User: A leucine on a beta strand sits amid the site my nanobody covers on UPF0235 protein H7210_12540, from a Phycisphaerales bacterium.

The target sequence is MSIASQDKTSEAPATLIAVKAVPGAKRDEVVGRLGERLKVRISAPPEDGKANKAICELLARELGVRARDVEVVRGHSSAEKTLRVMGVQAIDIENKWPQ

The starting nanobody is QVQLQESGGGLVQAGGSLRLSCAASGSYKDDAAMTWYRQAPGKQREWVATMFDEDYKSYASSVEGRFTLSRDNAKNTVYLQMNSLKPEDTAVYYCNLQFSFKSYWGQGTQVTVSS

Backbone model:
Amino acid sequence: MSIASQDKTSEAPATLIAVKAVPGAKRDEVVGRLGERLKVRISAPPEDGKANKAICELLARELGVRARDVEVVRGHSSAEKTLRVMGVQAIDIENKWPQ
Amino acid sequence: QVQLQESGGGLVQAGGSLRLSCAASGSYKDDAAMTWYRQAPGKQREWVATMFDEDYKSYASSVEGRFTLSRDNAKNTVYLQMNSLKPEDTAVYYCNLQFSFKSYWGQGTQVTVSS
Repeated sequence: MSIASQDKTSEAPATLIAVKAVPGAKRDEVVGRLGERLKVRISAPPEDGKANKAICELLARELGVRARDVEVVRGHSSAEKTLRVMGVQAIDIENKWPQ
Repeated sequence: QVQLQESGGGLVQAGGSLRLSCAASGSYKDDAAMTWYRQAPGKQREWVATMFDEDYKSYASSVEGRFTLSRDNAKNTVYLQMNSLKPEDTAVYYCNLQFSFKSYWGQGTQVTVSS
């Protein structure tokens, strides 16, 4: 019974995560909290949604969810973005990146 | 600090409709997620629906097509329109407001669906 997470719409809470994206990094990484935002460094350029895709992939990897479970919902063209993450609660984020 | 107040619960016949309201007061950011959960007697609390904004809403499979989320931003209120109600929808319904590292809960409103 190894893969049980795929049919979790009725049990999968969603969380909004506010981030601040910093371009020009050598690699993608979560730096830590910056106030109410999660500061992330992204190597991808901001144009054509490349940074947004990279941020979603980074957070999915860090939080143990699939890339399709993470979506930018506000701030597509801004350094200050809001992401929706399915299958994660606020406490999970706080435990991973405490202030 | 945010205070949430649910309302709109009650007794309804199977097949009927109810609209629940979740009014928020206090200081919070407009980009918080509003989620409905429900808990039936003797059962675990289950997720019902989440509103991220008017373009991004998500529903549990058991209620999809029957329940609809909407928001009135001037009143800081999210609504759950519940149509085609079934006895298995009987539960206390709770609203939850969440933003990154903060989570707030209401006290719940009872919905009872008679057969």

How should I read the comparisons?

Expert: None of these binders has been made or assayed, so structures and binding effects alike are predictions. Each mutant is compared with the parent, the best design so far. Numbering is sequential along each chain, with no antibody scheme, making that leucine the target's L16. Substitutions are always in the binder.

User: F101 in CDR3 rests on the target's R33, E36 and I93. Is binding lower or higher after F101M?

Expert: Lower, in the prediction. The mutant has no reliable placement on the target, which suggests that flexible methionine is a poor replacement for a flat ring.

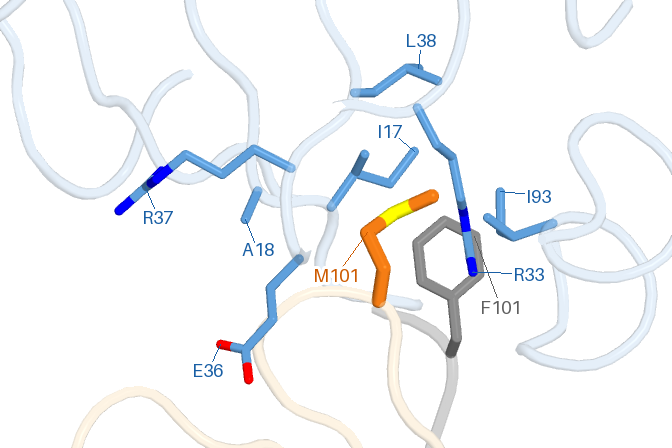
F101M near target R33, E36 and I93, with the old side chain gray, the new one orange and target residues blue. In every panel, a dashed line is a polar contact in that particular model; only those that persist from model to model count as bonds in the text.

User: I need a binder at least as good as the parent. CDR2's S58 only grazes target M86. Does S58R clear that bar?

Expert: Yes, it is predicted to surpass it. Arginine lies against M86 and hydrogen-bonds to the backbone of target S10, probably thanks to its longer reach. Binder D31 also gains a salt bridge with target R74. S58R is carried forward.

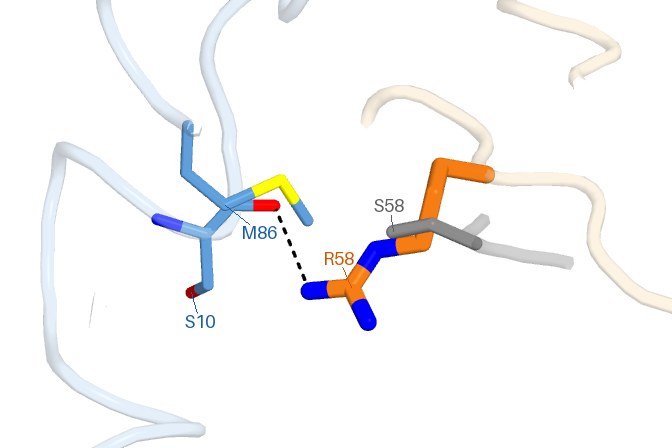
S58R with target S10 and M86.

User: D30 in CDR1 brushes target R74, F52 in CDR2 covers target A14, T15, L16 and R84, and F101 nestles among target R33, E36, R37, L38, I93 and E94. Should D30L/F52G/F101Y go into affinity maturation?

Expert: No, it seems to undermine predicted binding severely. No trustworthy complex emerges, and the blame cannot be assigned to any one substitution.

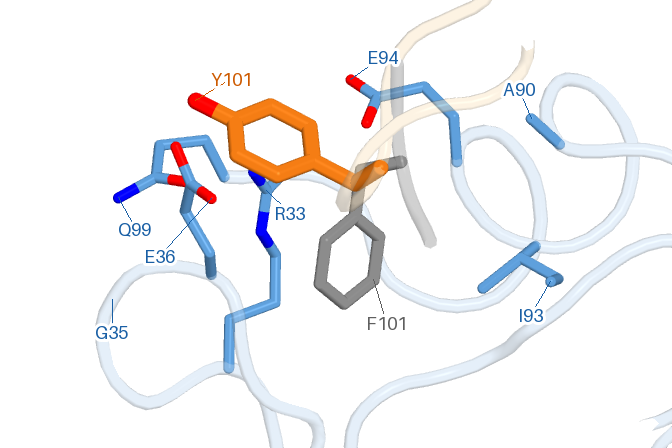
F101Y, laid onto the parent's pose, near target R33, E36, I93 and E94.

User: D31 has its salt bridge with target R74, while CDR2's K57 makes no lasting contact. Can I order D31E/K57I without worrying about losing binding?

Expert: No, binding is expected to drop. E31 still touches R74 but loses the salt bridge, and I57 stays off the target. The longer acid may fit less well, though neither substitution is isolated.

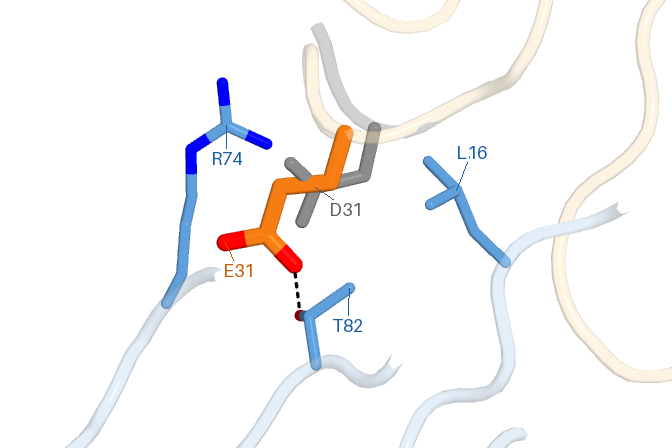
D31E with target L16, R74 and T82.

User: Y59 in CDR2 has no stable contact, and F99 in CDR3 lies on target L16 and A18. Following Y59R/F99L, how does the binder compare with the parent?

Expert: It is modelled to bind worse. Neither new side chain holds on to the target, and binder Q98 loses its hydrogen bond to target Q89. Losing the ring at 99 is a plausible cause, but Y59R may contribute.

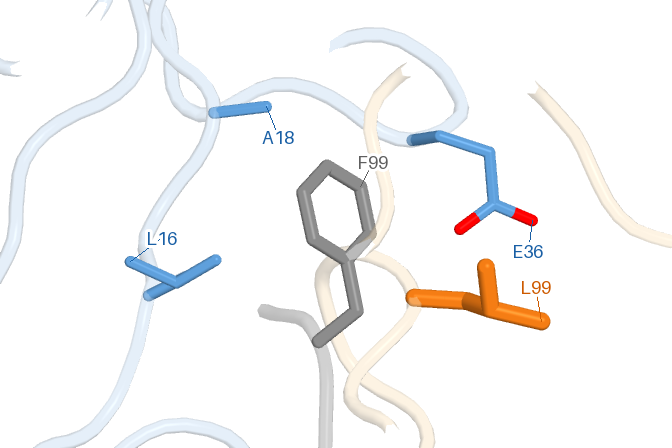
F99L with target L16, A18 and E36.

User: D30 and D31 both sit by target R74. CDR3's S100 pairs backbone to backbone with target L16 and hydrogen-bonds to the backbones of A18 and E36. Is binding lower or higher after D30E/D31K/S100G?

Expert: Predicted binding is lower. E30 gains a salt bridge with target R37, but K31 loses the one with R74, and G100 only skims L16 and E36. Glycine's flexibility may loosen the backbone pairing, although the substitutions cannot be separated.

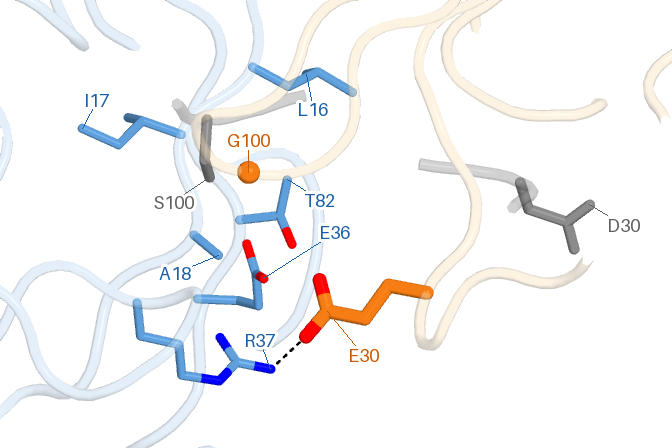
S100G and D30E with target L16, A18, E36 and R37.

User: F101 still sits between the target's R33–L38 stretch and the helix bearing I93. Does F101L at least match the parent?

Expert: No, it falls far short in the prediction, with no dependable binding mode. Hydrophobicity alone seems insufficient here, and the ring's shape probably matters.

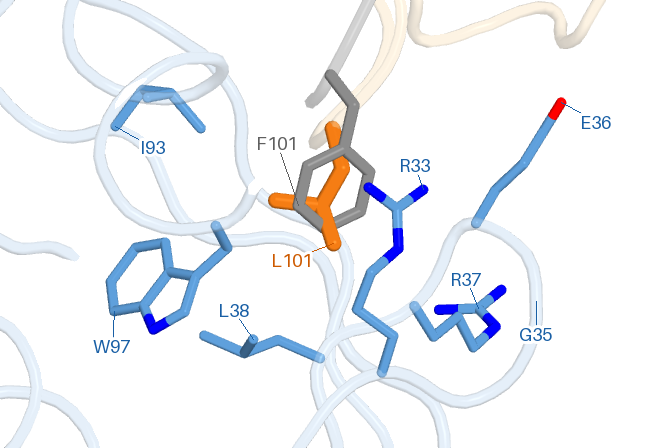
F101L with target R33, E36, L38 and I93.

User: F52 spreads over target A14, T15, L16 and R84. Should F52I go into the maturation round?

Expert: Yes, it seems to boost predicted binding. Isoleucine keeps L16 and R84, while binder Y56 picks up target A14 and binder Q98 hydrogen-bonds to target T15. A smaller side chain may let its neighbors settle closer. F52I joins the parent.

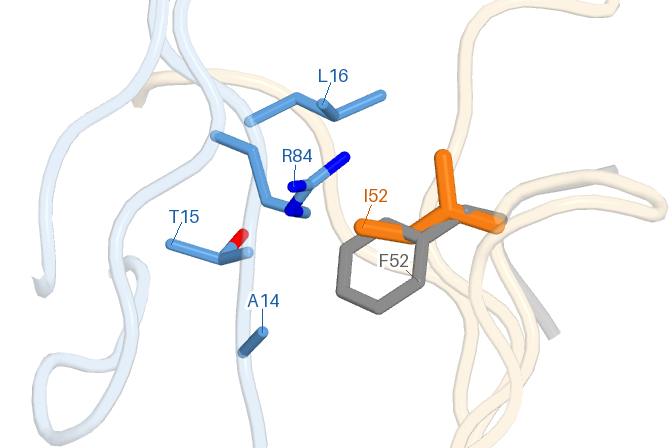
F52I with target A14, T15, L16 and R84.

User: Y56 in CDR2 leans on target A14 and R84. Q98 in CDR3 hydrogen-bonds to target T15, Q89 and the A90 backbone. Can I safely order Y56M/Q98M?

Expert: No, computed binding drops sharply. M56 keeps only R84, and M98 touches target A90 and I93 without any of the hydrogen bonds. Losing glutamine's amide could explain this, but so could losing the tyrosine ring.

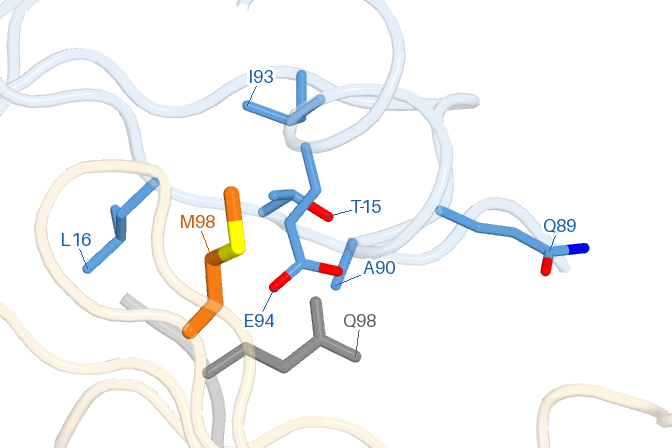
Q98M with target T15, Q89, A90 and I93.

User: F99 covers target L16 and A18. How does F99L on its own compare with the parent?

Expert: It is predicted to bind much worse. Leucine keeps L16 but loses A18, and binder Q98 gives up its hydrogen bonds to target T15 and Q89. The ring probably both reaches A18 and steadies CDR3.

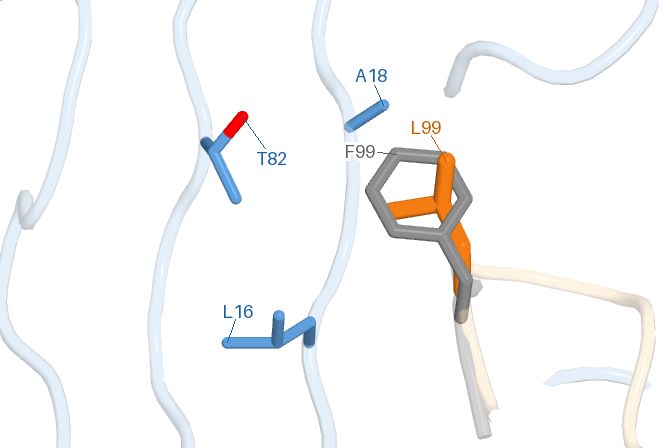
F99L with target L16, A18 and T82.

User: Back to F101, wedged among target R33, E36, L38 and I93. Is binding lower or higher after F101Y alone?

Expert: Far lower, according to the prediction, and no convincing pose is found. Tyrosine adds only a hydroxyl, so the pocket may lack room or a partner for it.

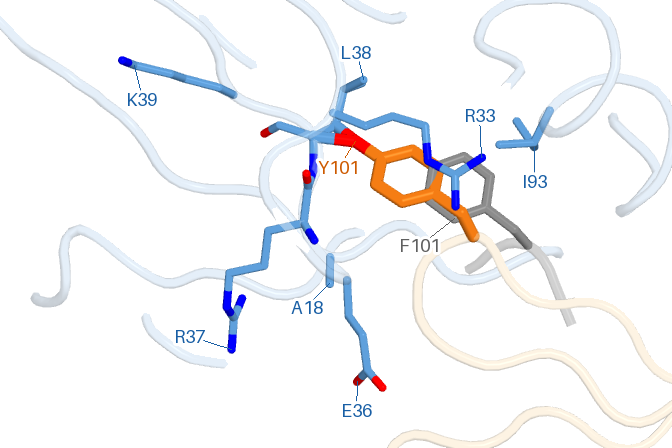
F101Y with target R33, E36, L38 and I93.

User: S100 hydrogen-bonds to the backbones of target L16 and A18. Does S100I meet my bar of equalling the parent?

Expert: No, it is predicted to miss by a wide margin, and the complex becomes uncertain. A bulky, branched side chain with no hydroxyl probably cannot sit so close to the target's strand.

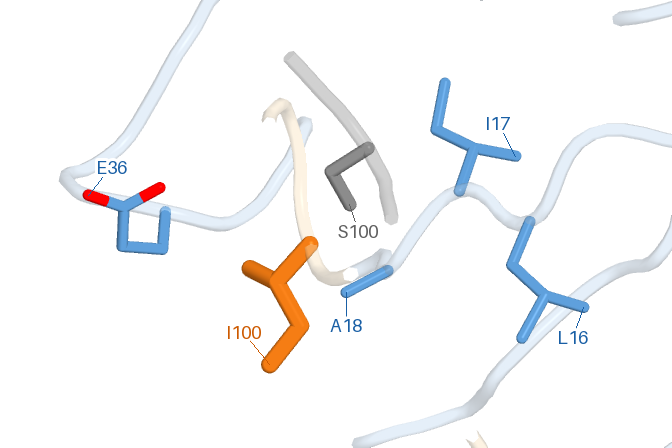
S100I with target L16, I17, A18 and E36.

User: I52 touches target L16 and R84, and CDR3's K102 forms a salt bridge with target E36. Should I52E/K102S go into maturation?

Expert: Yes, modelled binding improves. E52 keeps L16 and adds a salt bridge with R84, while S102 hydrogen-bonds to E36 through both backbone and side chain. Binder R58 also bonds to the backbones of target T9 and A12. Pairing an acid with arginine plausibly helps, but the credit belongs to the pair, and both are kept.

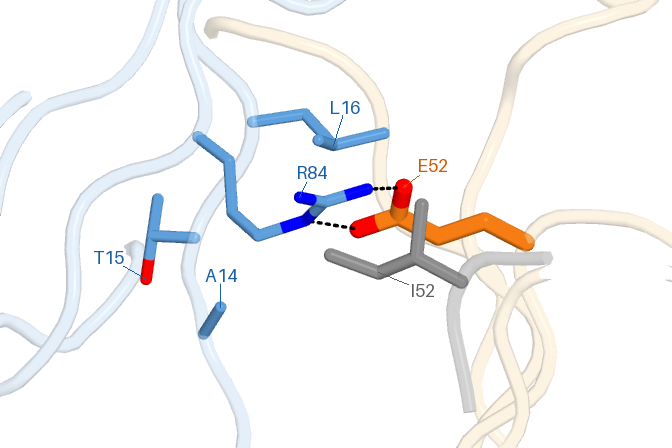
I52E with target A14, T15, L16 and R84.

User: F99 now rests on target A18. Can I order F99Q without risking binding?

Expert: No, a steep loss is expected. Glutamine hardly reaches target L16 and E36, and neither it nor binder S100 lies snugly against A18. As with leucine, the missing ring seems to unsettle the neighboring residues.

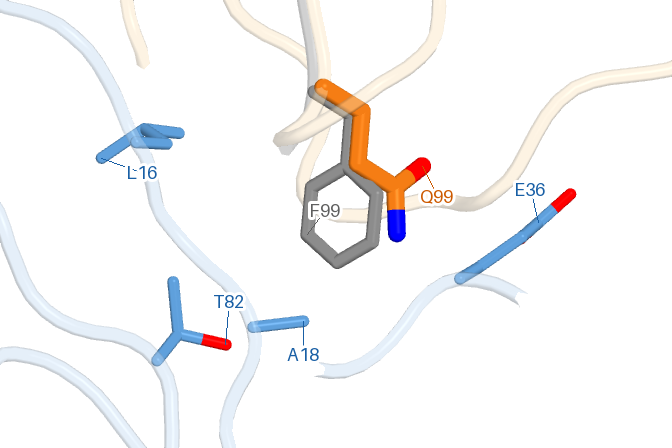
F99Q with target L16, A18 and E36.

User: E52 touches target L16 and pairs with target R84, on which Y56 also leans. Following E52F/Y56D, how does the binder compare?

Expert: It binds worse than the parent in the prediction. F52 regains target A14 and T15, and D56 takes over the salt bridge, but the pose shifts. Binder R58 loses its bonds to target T9 and A12 and ends up near R84, where like-charge repulsion may add to the cost.

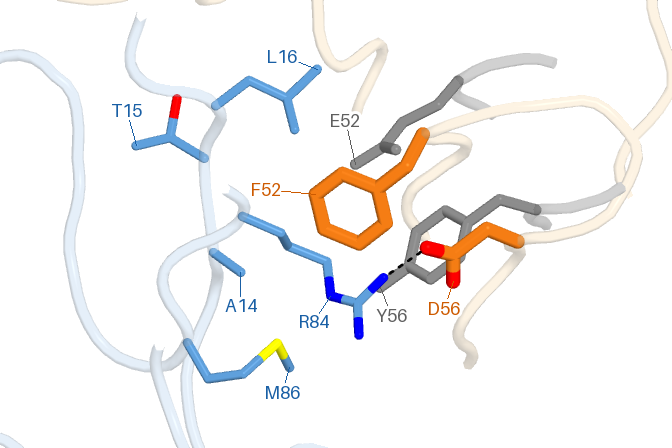
E52F and Y56D with target A14, T15, L16 and R84.

User: With Y56 lying against target R84, is binding lower or higher after just Y56N?

Expert: It is computed to be lower. Asparagine hydrogen-bonds to R84, but binder E52 slips off target L16 and binder R58 loses target T9. A broad ring against arginine seems worth more than the new bond.

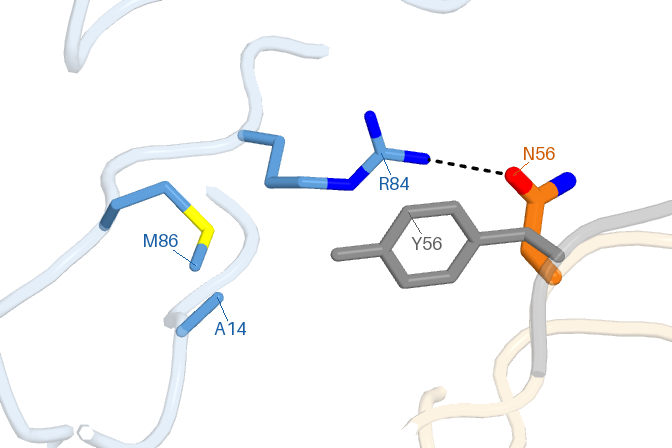
Y56N with target A14, R84 and M86.

User: CDR1's A32 grazes target L16. Q98 contacts target T15, L16 and A90 and hydrogen-bonds to the L16 backbone. Is A32L/Q98V at least as good as the parent?

Expert: No, it is predicted to fall well below it, with no credible docking. Valine lacks glutamine's amide and leucine could crowd L16, so either might be responsible.

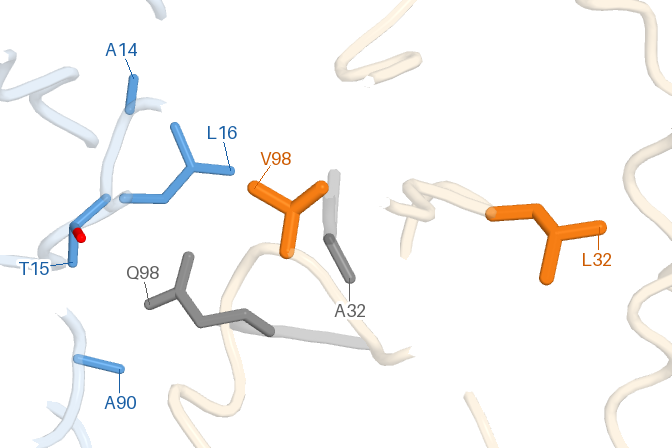
Q98V and A32L, laid onto the parent's pose, with target T15, L16 and A90.

User: K29 in CDR1 and S103 in CDR3 have no persistent contacts, while D31 touches target R74 and hydrogen-bonds to target T82. Should K29F/D31R/S103Q go into maturation?

Expert: Yes, it seems to strengthen predicted binding, and all three are kept. Q103 reaches target A90, and the backbone of binder D30 bonds to R74. Yet F29 makes no regular contact, and R31 sits near the like-charged target R37, so the contacts don't fully explain the gain.

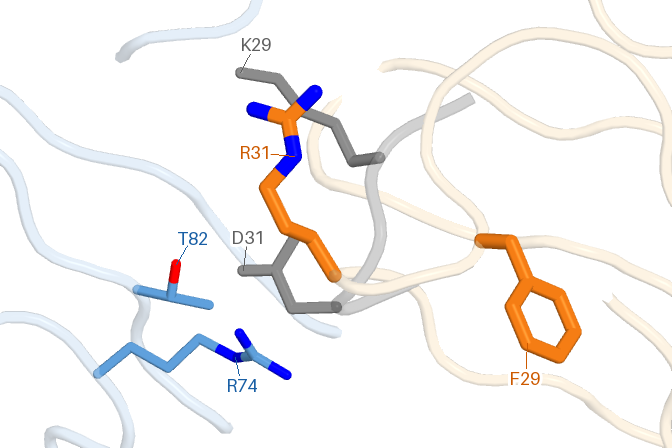
D31R and K29F with target R74 and T82.

User: Which design is best overall, and what does this target want?

Expert: That last mutant, which is predicted to bind far better than the start, with a confidently modelled interface. It carries K29F/D31R/F52E/S58R/K102S/S103Q.

Its sequence is QVQLQESGGGLVQAGGSLRLSCAASGSYFDRAAMTWYRQAPGKQREWVATMEDEDYKRYASSVEGRFTLSRDNAKNTVYLQMNSLKPEDTAVYYCNLQFSFSQYWGQGTQVTVSS

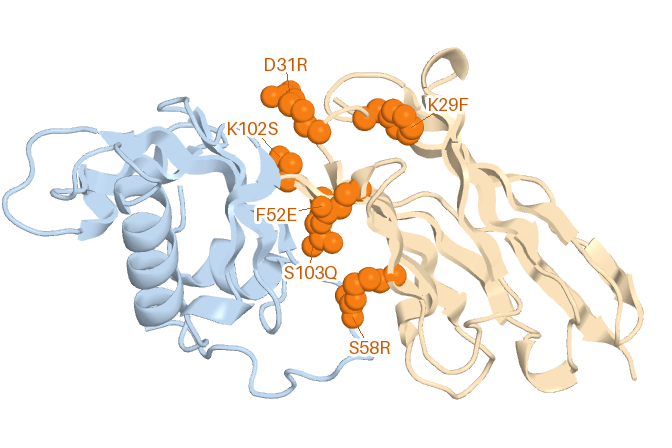
The final complex, with the target pale blue, the binder pale orange and side chains that differ from the start as orange spheres.

The predictions favor a CDR3 that runs along the target's L16 strand. They favor phenylalanine at 99 over target A18, a small, polar serine at 100 for backbone pairing, and phenylalanine at 101 among target R33, E36 and I93. Glutamine looks preferable at 98, though it was only replaced alongside other substitutions.

In CDR2, they favor tyrosine at 56 against target R84 and arginine at 58 reaching the backbone around target S10. Position 52 does better with isoleucine than phenylalanine, and better again with glutamate beside R84 when serine at 102 accompanies it. The CDR1 changes and Q103 are supported only as a group.

The predictions argue against losing the ring at 56 or 99, adding bulk at 100, or replacing F101, even with something as similar as tyrosine.